# Designing a minibinder against an Actinomycetes methyltransferase

The binder covers a surface made of several β-strands, their neighboring loops and a short stretch of helix. Small hydrophobic patches lie among polar groups, with an exposed arginine to one side. The target is methylated-DNA--[protein]-cysteine S-methyltransferase from an Actinomycetes bacterium, and the sequence shown may be one domain of it.

Target sequence: MQVETFEVFDRPFTVTVVDGFVVHATFDRVPGEHVGIPTDISSAIARYLAGDVNCLTDIPVSQLGSPFQLRVWECMRDIPAGEVASYGELAIDVQSPGAARAVGTACGRNQVALFVPCHRIVASNGIGGYQFGLKLKSDLLEFEAKSR

Starting binder sequence: MSLSASGFSARSRRIFIQALLILLQRGAITDEEFERALEAIEGADPESFERYLERLLELVERAEEEEDQ

A model of the two together, with the target as the first chain:
């Protein structure tokens, strides 16, 4: 298990890697001894922060969830940086139209922040919620839109 | 006793760590419990590890059911 904490928009951002898969990424600290993550992943985070905002899409991830939740998280990765989708639009994309509430629940259960871009999912009438706070959601969306 | 290095697969170890991180993030276990669980699997035999993993997965399912209410 490899763990490393970065600084992203003045927040701690801790990434956990097991067997080459990002299994957890959170805007918080994680307890224990941190030994560093693979340099291809840490350099991708640095490139993202430098404006290469789509470079995280192909980093291998693994999440624990229901078949529906796994489909939602996979479809999120198809949303390019600088774009957004509503909960209802994502429900259509996962072939469950009308499941916008269940999509919202899956967004809140995302274990791999940034690499699985739940910050790109918005409500039809506004920015919507975000498990790490709306200021960070706005900062990420503005950064990605500006960087193209 | 022949303890295979693959007696509990790399996938099972990954799932164990994933389950712990979910429980930690939801406040279902403490920082101390998280660190102790990681230490415990380093010395666990395959049967003890499987029982521990099954218990963790039940806790994760229970926590998700409560949030869906």
């Amino acid at each position: 298990m490899q763990v490393e904490t970065f600084e992203v928009f003045d927040r701690p951002f801790t990434v956990t890697v097991v067997d080459g898969f990002v299994v957890h990424a959170t805007f918080d600290r994680v307890p224990g001894e941190h030994v560093g993550i693979p340099t291809d992943i840490s350099s991708a985070i640095a490139r993202y922060l430098a404006g290469d905002v789509n470079c995280l899409t192909d980093i291998p991830v693994s999440q624990l969830g229901s078949p529906f939740q796994l489909r939602v998280w996979e479809c999120m990765r198809d949303i390019p940086a600088g774009e957004v989708a509503s909960y209802g639009e994502l429900a259509i994309d996962v072939q469950s139209p009308g499941a916008a509430r269940a999509v919202g629940t899956a967004c809140g259960r995302n274990q791999v922040a940034l690499f699985v871009p739940c910050h790109r999912i918005v409500a039809s009438n506004g920015i919507g919620g975000y498990q790490f706070g709306l200021k960070l959601k706005s900062d990420l969306l503005e950064f990605e839109a500006k960087s193209r | 006793m022949s303890l295979s290095a693959s007696g509990f697969s790399a996938r099972s170890r990954r799932i164990f760590i994933q389950a712990l991180l979910i429980l930690l993030q939801r406040g279902a276990i403490t920082d101390e419990e998280f660190e102790r669980a990681l230490e415990a699997i380093e010395g666990a035999d395959p049967e003890s590890f499987e029982r521990y993993l099954e218990r963790l997965l039940e806790l994760v399912e229970r926590a998700e059911e409560e949030e869906d209410q």

The binder has 69 residues and three helices. Helix 1 lies across the target's strands, helix 2 meets the loop around target Pro31, and helix 3 reaches target Arg109.

All structures and binding effects described here are computed, and none has been measured. Each design makes one change to the template, which is the best design up to that point.

## 1. Glu64Phe

Glu64Phe, in binder helix 3, leaves predicted binding unchanged. The glutamate packs against target Arg109 and hydrogen bonds to it through the binder's backbone, and phenylalanine does both as well. Neither interaction requires an acidic side chain, which may explain the tolerance. The starting design remains the template.

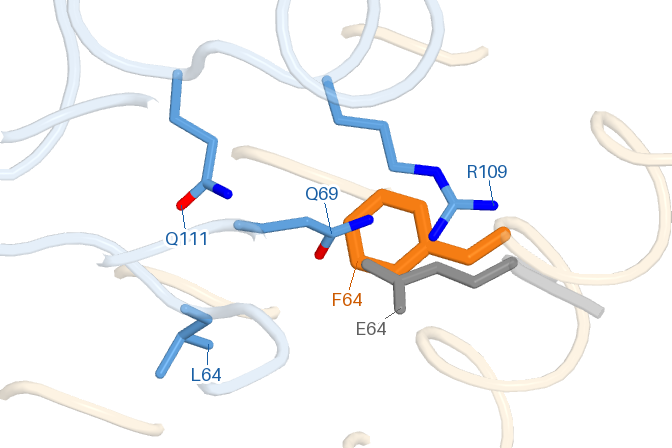
Glu64Phe, with the old side chain in gray, the new one in orange and target Leu64, Gln69, Arg109 and Gln111 in blue. Dashes in these pictures mark polar contacts in a single prediction; the description keeps to bonds found in a majority of the models.

## 2. Ile15Arg

Predicted binding is improved by Ile15Arg in helix 1. Both side chains rest on target Leu64, since arginine's hydrocarbon stem can cover a leucine while its charged tip stays in water.

Elsewhere, binder Arg26 gains a hydrogen bond to the backbone of target Gly108 and no longer sits close to the like charge of target Arg109. Binder Leu21 reaches target Val30, Gln18 exchanges one hydrogen bond to target Ser62 for one to the Val23 backbone, and Glu64 loses its backbone bond to Arg109. The gain may come from this resettling, though no single contact can be credited. This design becomes the template.

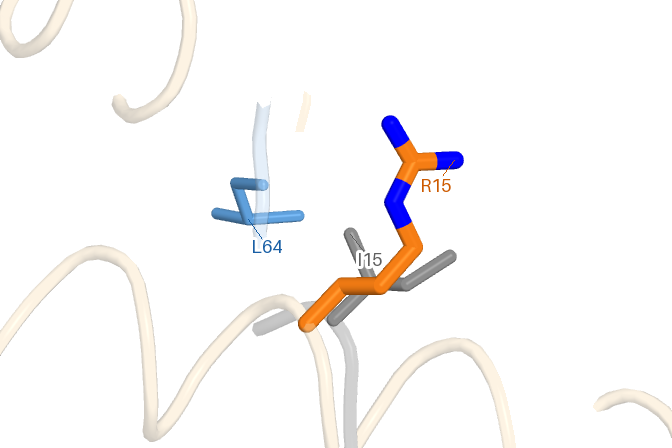
Ile15Arg beside target Leu64.

## 3. Leu21Thr

With Leu21Thr, predicted affinity is far lower. The leucine, in helix 1, packs against target Thr16, His24 and Val30, whereas the threonine design cannot be placed reliably on the target. Threonine is shorter, more polar and less suited to a helix, so it probably fails to fill a central hydrophobic contact. Leu21 stays.

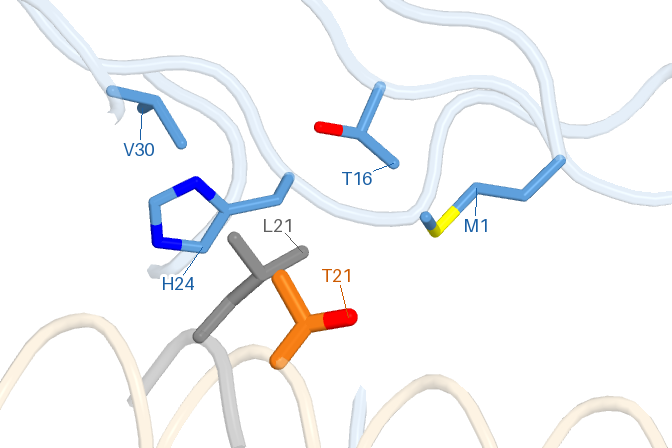
Leu21Thr with target Met1, Thr16, His24 and Val30.

## 4. Tyr52Ala

Tyr52Ala has no appreciable effect on predicted binding. Neither residue at this helix 3 position makes lasting contact with the target, and the template keeps its tyrosine.

Other contacts shift nonetheless. The binder loses those from Gln18 to the target's Val23 backbone, Leu21 to Val30 and Arg26 to Gly108, while its Glu67 gains a salt bridge with target Arg109. Since they can go at no clear cost, their loss is weak evidence when explaining other designs.

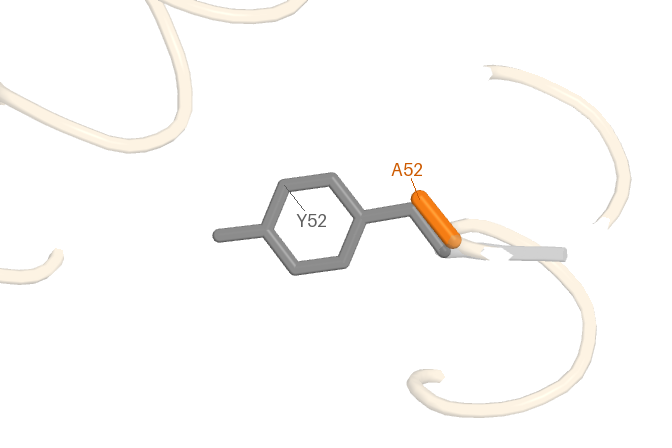
Tyr52Ala, with no target residue near enough to be drawn.

## 5. Leu59Arg

Changing Leu59 to arginine (Leu59Arg) reduces predicted binding. This helix 3 position has no persistent target contact before or after. Binder Glu61 loses a salt bridge with target Arg109, while binder Arg13 gains one with target Asp19. These shifts give no clear explanation, though a charge replacing leucine could disturb how the binder's helices pack together. The change is dropped.

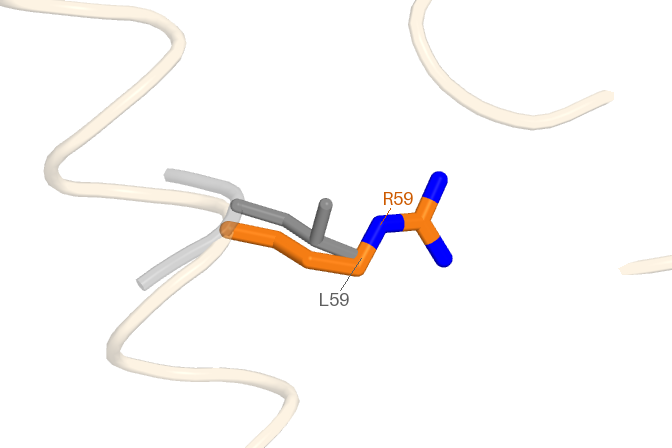
Leu59Arg, which lies too far from the target for any of its residues to appear.

## 6. Glu35Asp

Predicted affinity is lower with Glu35Asp in helix 2. Glutamate packs against target Pro31, but aspartate only grazes the neighboring Gly32. The charge is the same, so the likely cause is the missing methylene group that lets glutamate lie against the proline ring. Aspartate is also a poorer helix former. The template retains Glu35.

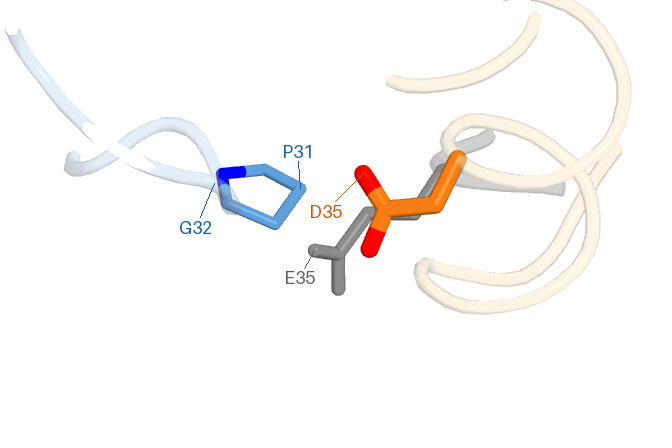
Glu35Asp next to target Pro31 and Gly32.

## 7. Ala19Leu

Ala19Leu sharply reduces predicted binding. The alanine in helix 1 only brushes target Leu64, and leucine packs against it fully. However, binder Arg15, one helical turn away, loses its own packing on that residue. The larger side chain appears to crowd an occupied spot, so an added hydrophobic contact need not be a net gain. Ala19 is kept.

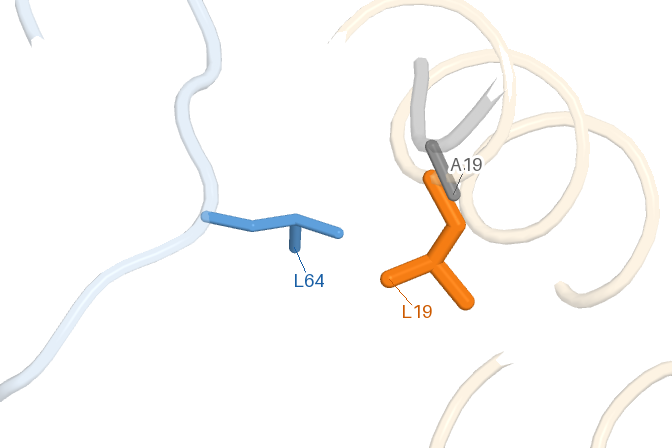
Ala19Leu alongside target Leu64.

## 8. Glu64Arg

For Glu64Arg, predicted affinity is lower. In the template, binder Glu64 packs against target Arg109 and forms a salt bridge with it. Arginine keeps the packing and makes hydrogen bonds involving backbone atoms with target Leu64 and Arg109, but it brings two positive charges together. Since uncharged phenylalanine is tolerated in design 1, repulsion is a likelier cause than loss of the acid. The change is not carried forward.

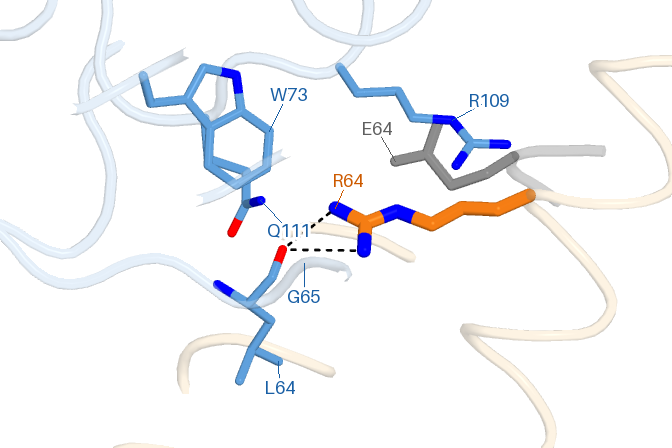
Glu64Arg among target Leu64, Gly65, Trp73, Arg109 and Gln111.

## 9. Arg15Gly

Predicted binding is greatly reduced by Arg15Gly. Arginine covers target Leu64, which glycine hardly reaches. Binder Glu61 also loses its salt bridge with target Arg109, and a new contact from binder Leu3 to target Gly65 does not compensate. Isoleucine and arginine both offer hydrocarbon to the leucine, while glycine offers no side chain and probably loosens helix 1. Arg15 remains in the template.

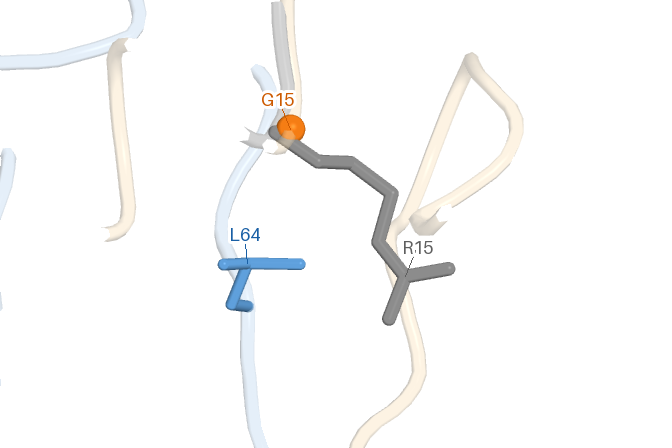
Arg15Gly facing target Leu64.

## 10. Ile22Leu

Ile22Leu gives a much lower predicted affinity. Both isomers pack against target Leu64 and Gln111 from helix 1, and the shifts elsewhere resemble those tolerated in design 4, so the contacts do not explain the result. Isoleucine branches closer to the backbone than leucine does, and that shape may fit this space better. The template keeps Ile22.

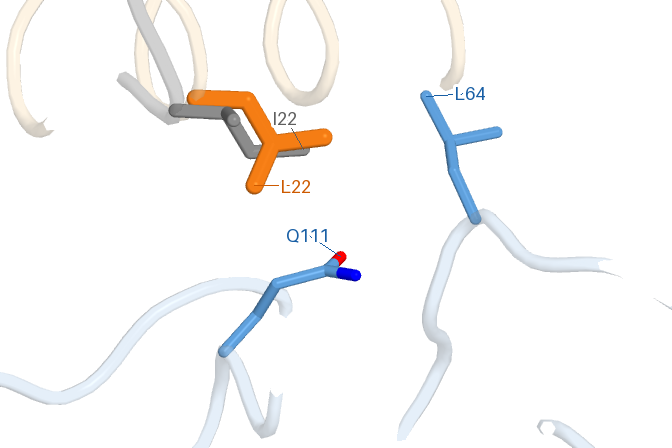
Ile22Leu with target Leu64 and Gln111.

## 11. Ala63Val

With Ala63Val, predicted binding is improved. Neither side chain at this helix 3 position stays in touch with the target, and the only interface difference is that binder Glu64 loses its salt bridge with target Arg109. The contacts therefore do not account for the gain. Valine might pack better within the binder, but that is conjecture. This design, carrying Arg15 and Val63, is the new template.

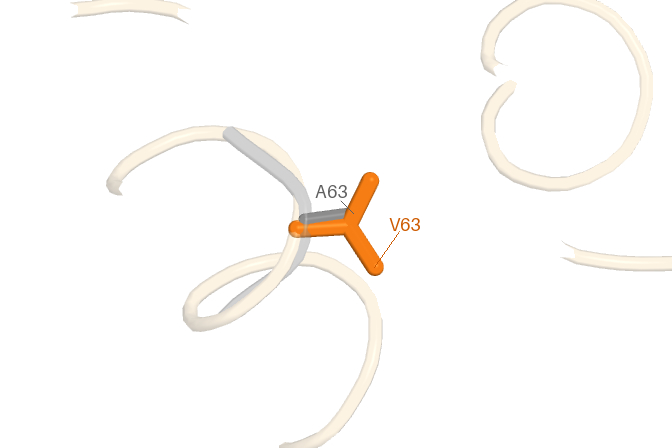
Ala63Val, with no target residue in drawing range.

## 12. Gln25Leu

Predicted affinity is far lower after Gln25Leu. From helix 1, the glutamine hydrogen bonds to target His24 and Gln131. Leucine can form neither bond and only skims those residues and Thr26. This part of the target appears to need a polar partner, and a hydrophobic side chain of similar size gives little in return. Gln25 stays.

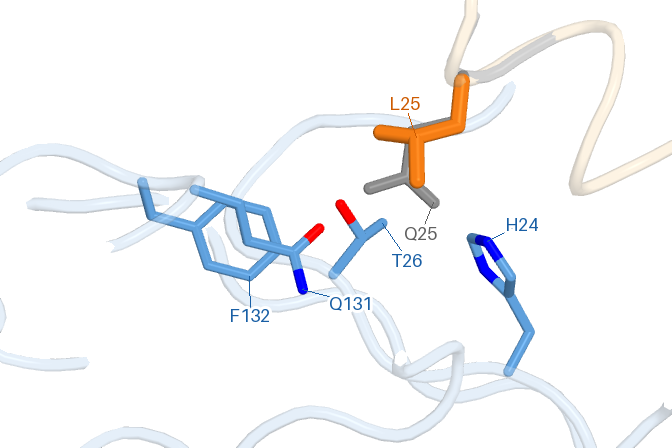
Gln25Leu near target His24, Thr26, Gln131 and Phe132.

## 13. Asp68Glu

Asp68Glu, near the end of helix 3, reduces predicted binding. Both acids form a salt bridge with target Arg109. Glutamate also packs against target Thr105, and binder Glu64 regains its own salt bridge with Arg109. These additions do not explain a decline, although a longer, more flexible side chain may cost more to hold in place. The template retains Asp68.

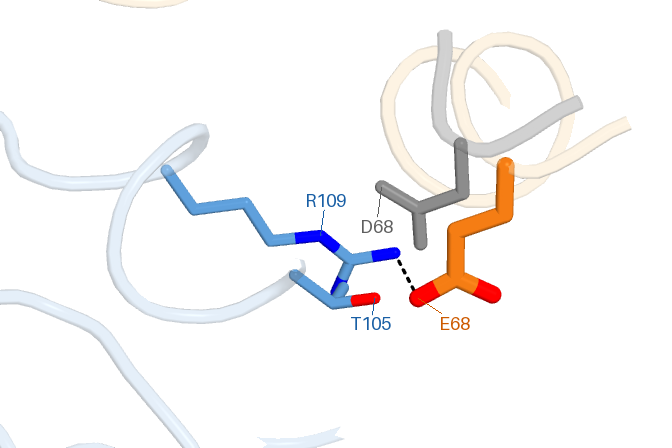
Asp68Glu beside target Thr105 and Arg109.

## 14. Arg13Glu

The charge reversal Arg13Glu strongly reduces predicted binding. In the template, this helix 1 arginine forms a salt bridge with target Asp19. Glutamate packs against target Val18 instead, while binder Arg14 takes over the pairing with Asp19 and the two chains' Met1 backbones form a hydrogen bond. The rearrangement does not make up the loss, probably because an acid is unwelcome so near the aspartate. Arg13 is kept.

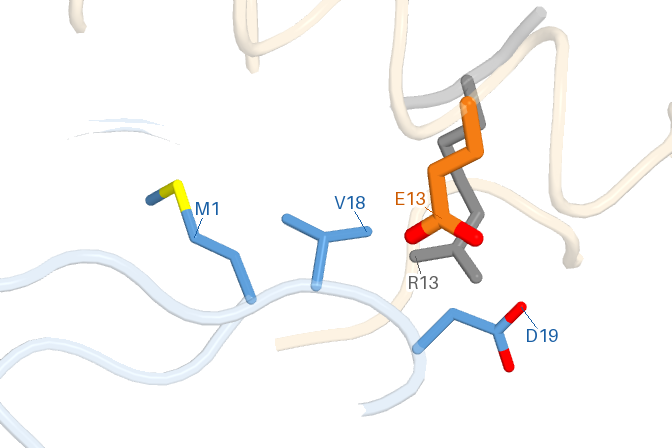
Arg13Glu with target Met1, Val18 and Asp19.

## 15. Ser2Glu

Predicted binding is unchanged by Ser2Glu. The position lies in the binder's N-terminal loop, where neither serine nor glutamate holds a contact with the target. The added charge presumably stays in solvent, and the template is left as it is.

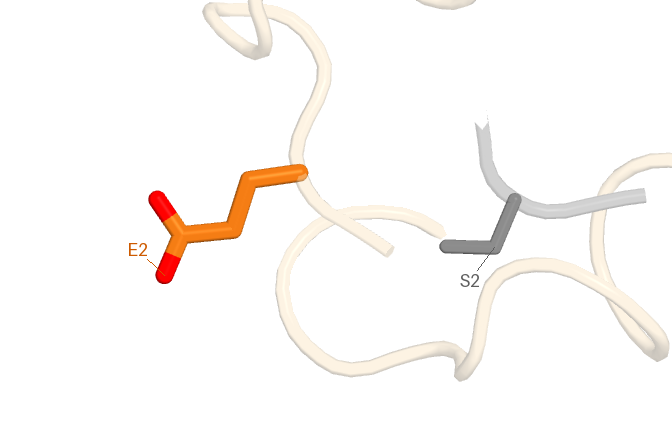
Ser2Glu, with the old binder overlaid on the new pose and no target residue close enough to show.

## 16. Gln18Arg

Gln18Arg makes predicted affinity much lower. The glutamine in helix 1 packs against target Val23 and Leu64 and hydrogen bonds to the backbone of target Ser62. With arginine, no dependable binding arrangement emerges. A longer, charged side chain probably cannot fit where a neutral amide both packs and bonds. The change is discarded.

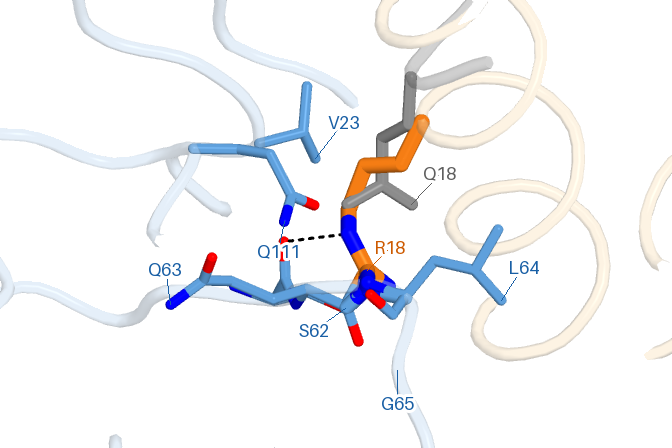
Gln18Arg among target Val23, Ser62, Gln63, Leu64, Gly65 and Gln111.

## 17. Asp31Asn

With Asp31Asn in helix 2, predicted affinity is about the same. Both residues pack against target Pro31. They are nearly identical in shape, which suggests that this contact does not depend on the negative charge. The template keeps its aspartate.

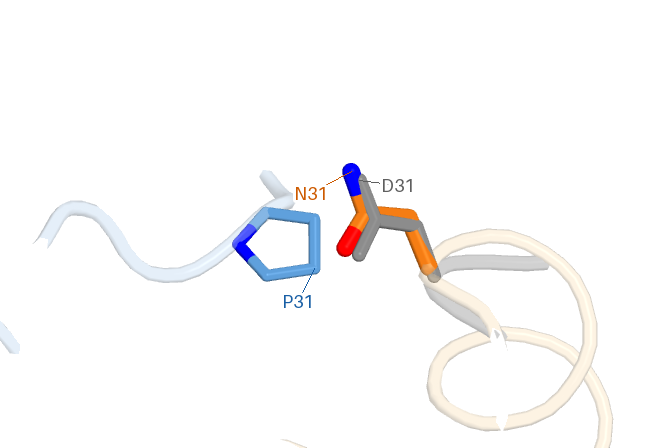
Asp31Asn against target Pro31.

## 18. Phe34Trp

Predicted binding is heavily reduced with Phe34Trp. The phenylalanine in helix 2 packs against target Val30 and Pro31, and tryptophan keeps both contacts while also reaching target Met1. No lost contact explains the drop, but the larger ring may strain the fit between the helix and the target's loop. Phe34 stays.

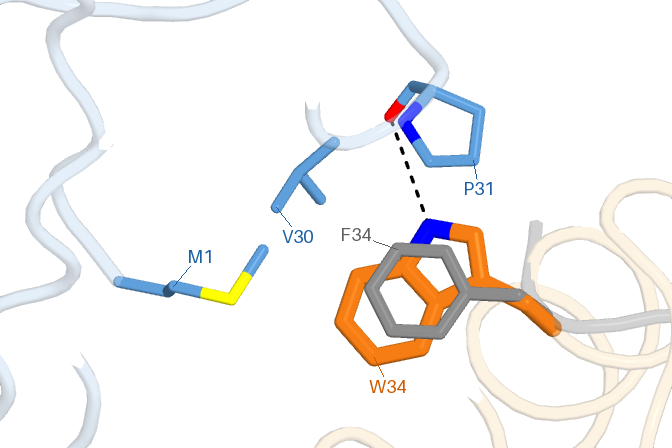
Phe34Trp with target Met1, Val30 and Pro31.

## The best design

Design 11, which carries Ile15Arg and Ala63Val, is the best overall. Its predicted binding is improved over the starting design, and its interface is modelled with confidence.

Final binder sequence: MSLSASGFSARSRRRFIQALLILLQRGAITDEEFERALEAIEGADPESFERYLERLLELVERVEEEEDQ

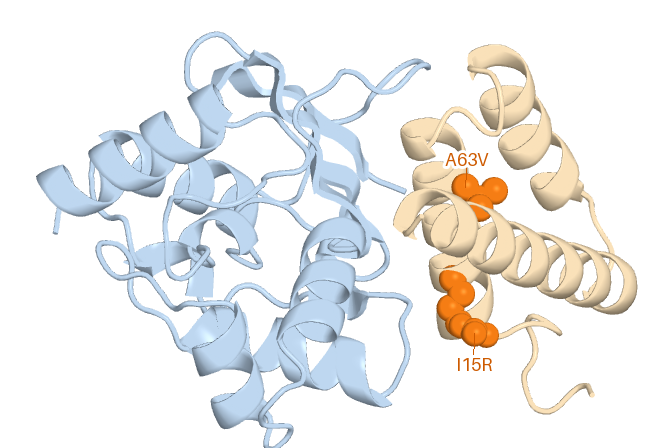
The whole final complex, with the target in pale blue, the binder in pale orange and the changed side chains, Arg15 and Val63, as orange spheres.

## What this target wants from a binder

The predictions favor an interface carried by helix 1. Binder Leu21 supplies hydrophobic bulk against target Thr16, His24 and Val30, and Ile22 is preferred to leucine beside target Gln111. Neutral amides suit positions 18 and 25, bonding to the target's Ser62 backbone and to His24 and Gln131, respectively. Binder Arg13 complements target Asp19. Target Leu64 is best covered by Arg15, with a small residue at binder position 19 leaving it room.

Against the target's Val30 and Pro31 loop, the predictions favor phenylalanine at binder position 34 and glutamate at 35, while 31 accepts aspartate or asparagine. In helix 3, Glu61 and Asp68 pair with target Arg109, and position 64 tolerates an acid or an aromatic ring. Away from the interface, Leu59 and Val63 are preferred, for reasons the contacts do not reveal.

The changes to avoid, on these predictions, are an acid near target Asp19, a positive charge facing target Arg109, removal of the side chain at binder position 15 or shortening it at 21, a hydrophobic residue at 25, and extra bulk at 18, 19 or 34. Even conservative changes can lower predicted affinity on this surface, and more contacts do not reliably raise it.